The target is a bacterial response regulatory domain-containing protein, with this sequence: MDKAILCVDDEKSILDSLKGQLKRNLGHDFIIEQAEDAKEAMEVLEELMLEQDIQVVVIVSDWLMPDIKGDEFLTEVHARWPGIKKILLTGHANVDAVQRLTNNDSLYAMLQKPWQEDELINTIQSGL

The starting binder is a nanobody, numbered sequentially along its chain: QVQLVESGGGLVQAGASLRLSCAASGSISDSFMVYMGWYRQAPGKQRELVAAIEVGDDYINYADSVKGRFTISRDRAKNMVYLQMNSLKPEDTAVYYCNFLRVRFPFTYESWGQGTQVTVSS

All structures and binding outcomes here are computational estimates, and none has been measured.

The first trial combines F32→L and Y35→N in CDR1, Y59→R in CDR2 and L101→V in CDR3, and is predicted to bind worse than the starting design, which remains the parent. The original side chains meet target T90 and Q112, A93 and V95, H92, and Q99, respectively. Removing so much aromatic and aliphatic surface may loosen the interface, but the variant cannot be placed reliably and no single replacement can be blamed.

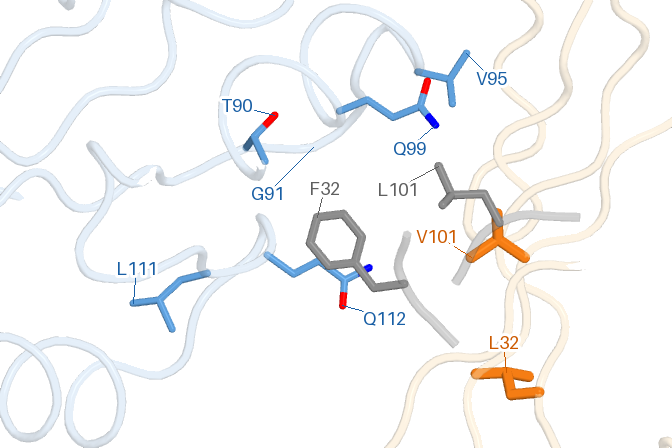
F32→L and L101→V are overlaid on the parent's pose near target T90, Q112 and Q99, with old side chains gray, new ones orange and target residues blue. Here and below, any dashes link polar atoms that lie close in one sampled model; some don't hold up in repeat predictions, and the text doesn't count them.

Together, F32→Y, Y35→F, Y59→G and F105→A come out behind in the prediction. In the parent, F105 of CDR3 lies along target L107, Y108, A109 and M110, a largely nonpolar stretch that alanine could hardly cover, while glycine removes the ring resting on target H92. Lost packing is plausible, although the new binding geometry is uncertain.

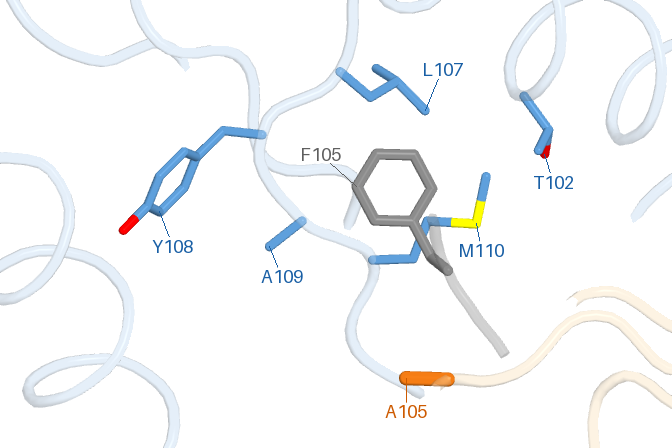
F105→A is overlaid on the parent's pose beside target T102 and L107 to M110.

On its own, M33→V in CDR1 is predicted to impair binding. The methionine reaches target V98 and M110. The variant has no dependable placement, but a short, branched valine probably cannot span the same hydrophobic surface.

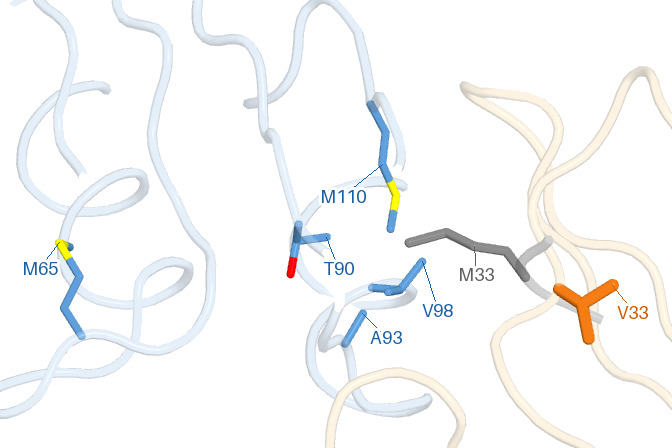
M33→V is shown with target A93, V98 and M110.

With Y35→D, the nanobody is predicted to bind worse. The tyrosine rests against target V95 and hydrogen-bonds to the backbone of target A93. Where the aspartate would lie is unresolved, though a charge is likely to be costly beside these nonpolar residues.

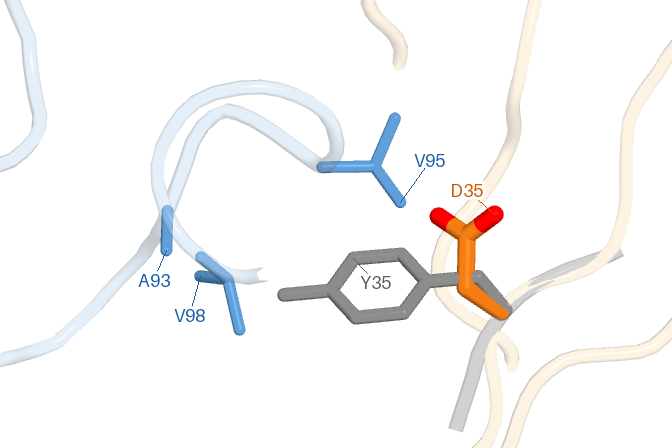
Y35→D is overlaid on the parent's pose near target A93, V95 and V98.

A trial of F32→V, A52→I, F105→Y and E110→N comes out behind in the prediction. Besides altering two contacting phenylalanines, it enlarges a CDR2 alanine already touching target V95 and replaces the CDR3 glutamate that hydrogen-bonds to target Q99. Without a trustworthy model of the complex, crowding cannot be distinguished from lost contact.

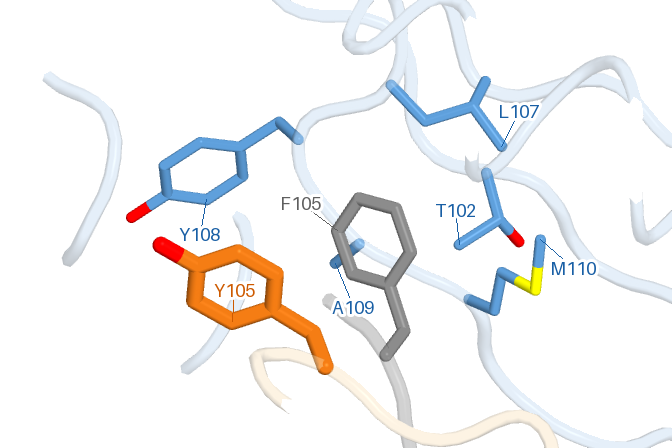
F105→Y is overlaid on the parent's pose beside target L107 to M110.

The combination D30→G, E54→M, D57→S and F105→L is predicted to bind better and becomes the parent. The nanobody shifts on the target. In CDR2, where E54 only grazed target H92, M54 lies against T90, G91 and Q112, and binder S57 trades the aspartate's hydrogen bond to target H92 for one to the G91 backbone. Binder L105 keeps the phenylalanine's partners and adds target T102.

In CDR1, G30 makes only marginal contact and F32 loses its packing against target Q112, but S31 now hydrogen-bonds to the backbones of target Q112 and Q116 and meets W115. This closer engagement of the target backbone may explain the gain, which this trial cannot assign to one replacement.

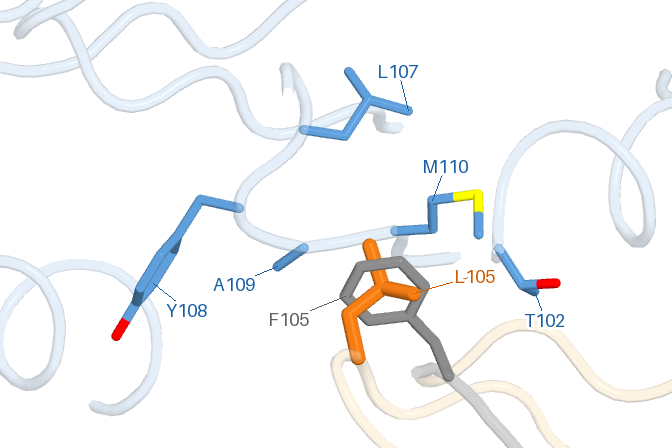
F105→L is shown with target T102 and L107 to M110.

Made alone, Y35→F is predicted to improve binding and is carried forward. The ring still covers target A93, N94, V95 and V98, but its hydrogen bond to A93 disappears, as do the contact of binder A52 with target V95 and the bond from binder Y59 to target N94. These losses do not explain the gain; perhaps burying the hydroxyl costs more than its bond repays.

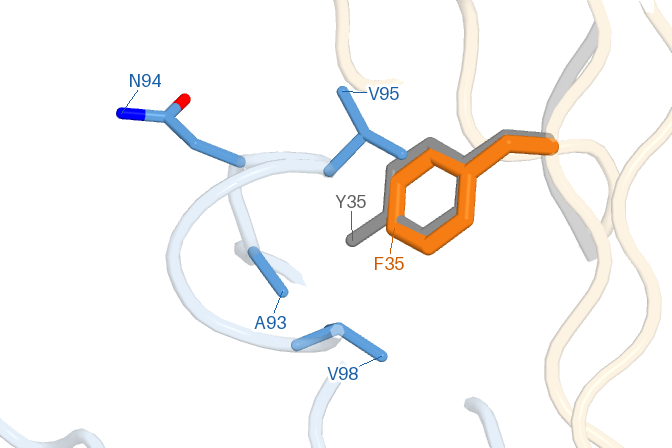
Y35→F is shown with target A93, N94, V95 and V98.

The variant carrying V34→M, F35→E, M54→D and L105→V is predicted to bind far worse. Carboxylates replace the ring on target V95 and V98 and the methionine beside target T90, G91 and A93, while the side chain at binder position 105 shortens. No reliable arrangement emerges, but charging two packing positions is a likely contributor.

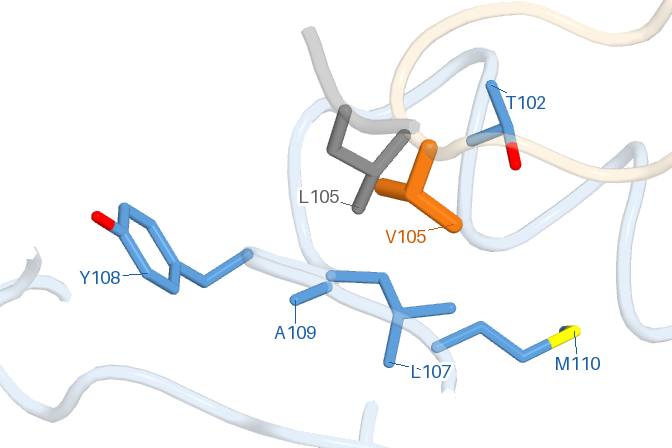
L105→V is shown with target T102 and L107 to M110.

In CDR3, E110→N comes out far behind in the prediction. Glutamate and asparagine alike only brush target Q99, so the local contacts do not account for this. Elsewhere, binder G30 loses its backbone hydrogen bond to target Q112 and binder N61 leaves target N94, although binder M33 gains contact with Q112.

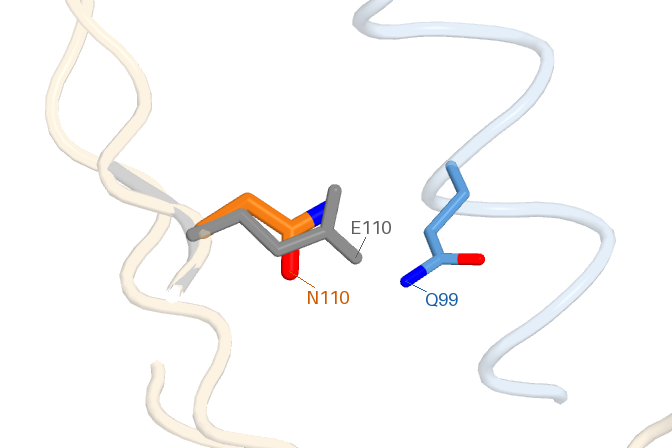
E110→N is shown near target Q99, with the parent overlaid on the new pose.

Replacing G30→S, S57→T, Y59→V and L105→F together is predicted to impair binding severely. The parent's S57 hydrogen-bonds to the backbones of target G91 and K113, whereas threonine merely rests on P114. Binder V59 gives up the ring's packing on target H92 and A93, and binder positions 30 and 31 lose their bonds to target Q112. F105 keeps the leucine's partners, so the visible damage lies in CDR1 and CDR2, whichever replacement causes it.

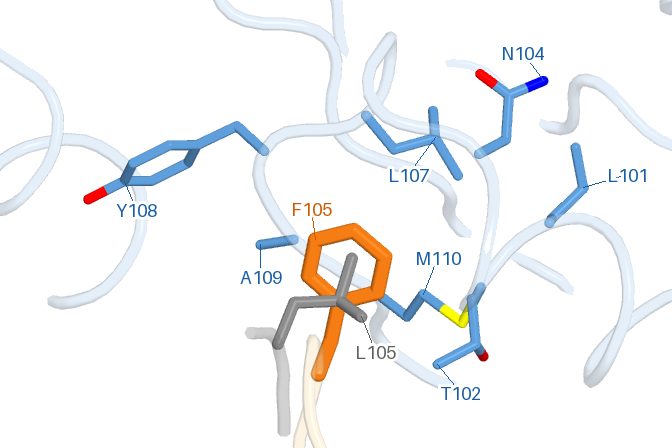
L105→F is shown with target T102, N104 and L107 to M110.

Tried in the current parent, M33→V is predicted to bind worse. Methionine touches target L88, V98 and M110, while valine retains only M110, and binder F32 and M54 both lose contacts with target Q112. This supports the inference that position 33 needs reach as well as hydrophobicity.

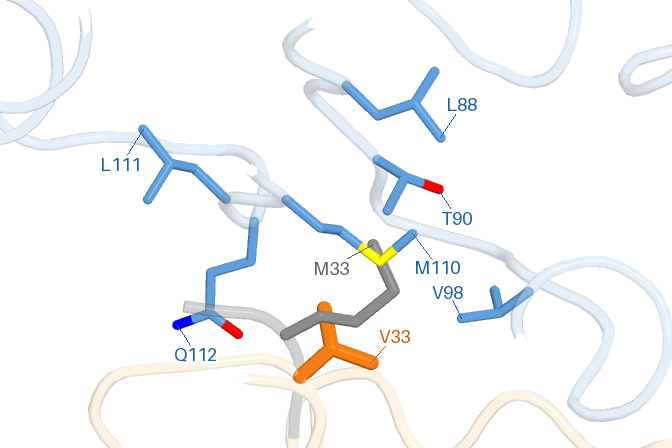
M33→V is shown with target L88, V98, M110 and Q112.

The set S31→G, F32→W, S57→L and L101→G falls far behind in the prediction. It removes serine hydroxyls that bond to target Q116, E119 and G91, enlarges the ring against target L111, and deletes the side chain on target Q99. Any of these could matter, and the variant's position is too uncertain to decide among them.

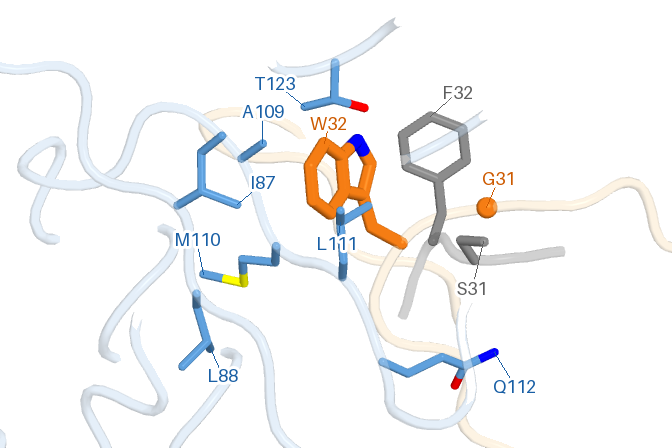
S31→G and F32→W are overlaid on the parent's pose near target L111, Q112 and T123.

With S31→T, S57→K, V103→P and L105→F, predicted binding is far worse. Both serines sit against the target backbone, where larger residues may not fit, and proline could distort CDR3 where the valine meets target M110. These readings rest on the parent, since the variant yields no credible complex.

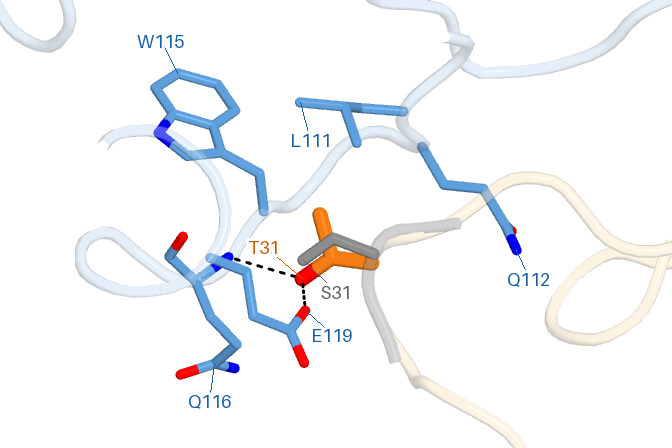
S31→T is shown with target Q112, W115, Q116 and E119.

The single replacement S31→D is predicted to impair binding. Serine hydrogen-bonds to target Q112, Q116 and E119 and lies against W115. Aspartate keeps only a contact with E119, bringing two negative charges together, so repulsion probably compounds the loss of the bonds.

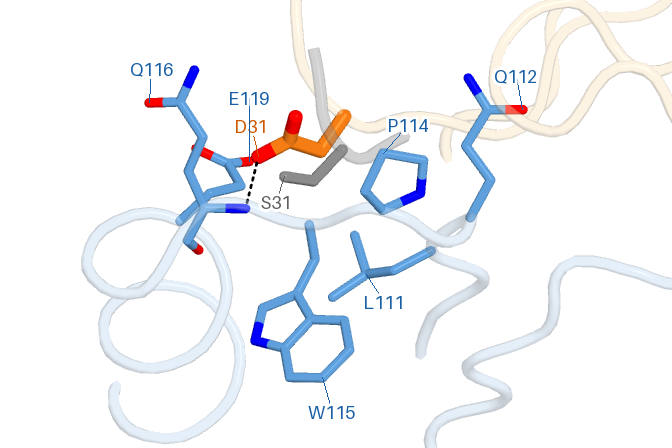
S31→D is shown with target Q112, W115, Q116 and E119.

In CDR2, G56→T is predicted to bind far worse. The glycine backbone hydrogen-bonds to target Q112, and threonine also bonds to that residue while pressing against it. However, binder G30 and S31 lose their own bonds to Q112, and S31 leaves target W115. The added side chain appears to make its contact at the expense of CDR1.

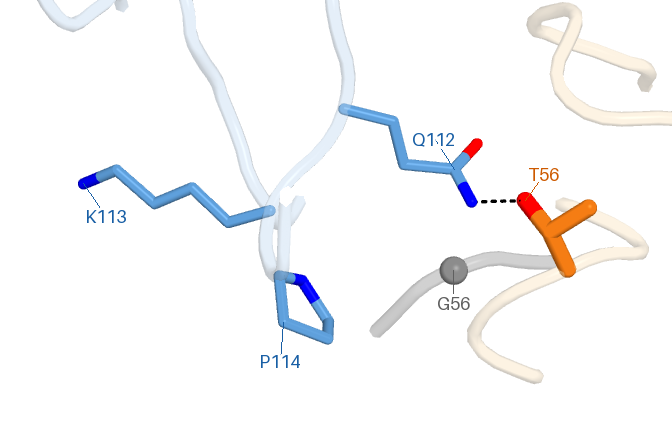
G56→T is shown with target Q112, K113 and P114.

The CDR2 replacement N61→D leaves predicted binding about the same, and the parent is kept. Both side chains lie against target N94, suggesting that this site tolerates a charge of similar shape, although binder L49 and L101 lose touch with target V95 and Q99, respectively.

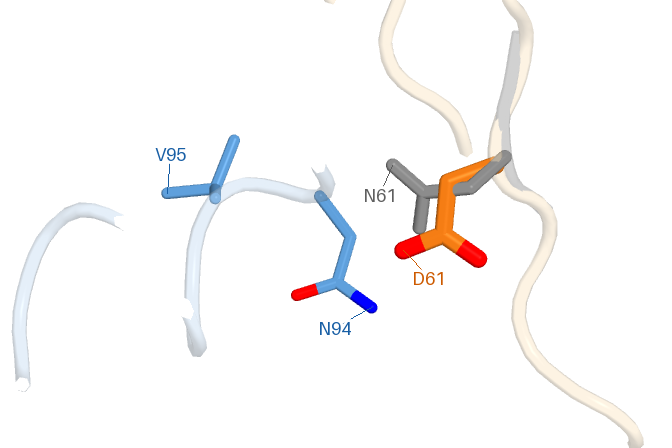
N61→D is shown with target N94 and V95.

Taken alone, L105→F comes out far behind in the prediction. Either residue contacts target T102 and L107 to M110, yet with phenylalanine binder G30 and S31 lose their bonds to target Q112, and S31 parts from target W115. The bulkier ring may seat the nanobody differently and draw CDR1 away. This reversal suggests that leucine contributed to the gain of the trial that introduced it.

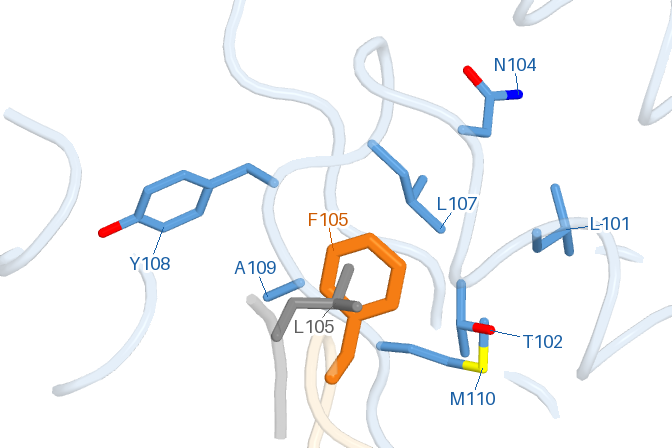
L105→F is shown beside target T102, L107, Y108, A109 and M110.

In CDR1, V34→S is predicted to bind far better and is retained. Both residues hydrogen-bond to target Q112 through their backbone, so the difference arises nearby. Binder M33 gains a backbone-to-backbone bond with target M110 and a contact with target A93, and binder A52 returns to target V95. The smaller, unbranched serine may let CDR1 settle more closely along the target strand.

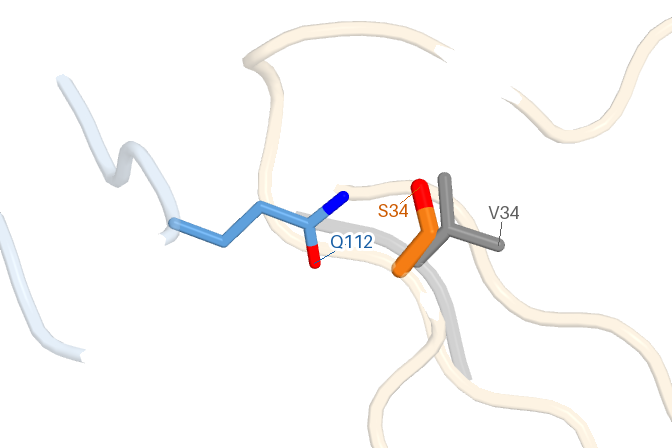
V34→S is shown with target Q112.

The best design carries D30→G, V34→S, Y35→F, E54→M, D57→S and F105→L, and is predicted to bind far better than the start, with a confidently modelled interface: QVQLVESGGGLVQAGASLRLSCAASGSISGSFMSFMGWYRQAPGKQRELVAAIMVGSDYINYADSVKGRFTISRDRAKNMVYLQMNSLKPEDTAVYYCNFLRVRLPFTYESWGQGTQVTVSS

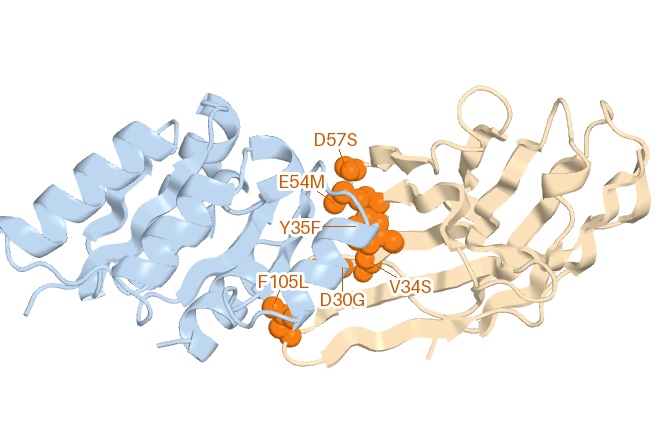
The final complex is shown with the target pale blue, the binder pale orange and the side chains that differ from the start as orange spheres.

Against this target, the predictions favor a binder whose backbone lies close to the strand from M110 to K113. Target Q112 is central, bonding to the backbone of binder positions 30, 31, 32, 34 and 56. Small residues suit this region: serine at 31 for target Q116 and E119, serine at 34, and glycine at 56. Binder G30, M54 and S57 also fit here, though they are never tested singly. Around these bonds, the predictions favor nonpolar side chains of particular shapes: a long methionine at 33 for target L88, V98 and M110, phenylalanine at 35 for target A93, V95 and V98, and leucine at 105 for target T102 and L107 to A109. They disfavor negative charge at binder positions 31 and 35, a shorter side chain at 33, added bulk at 56, phenylalanine at 105, and exchanging binder E110 for asparagine, however little that glutamate touches the target.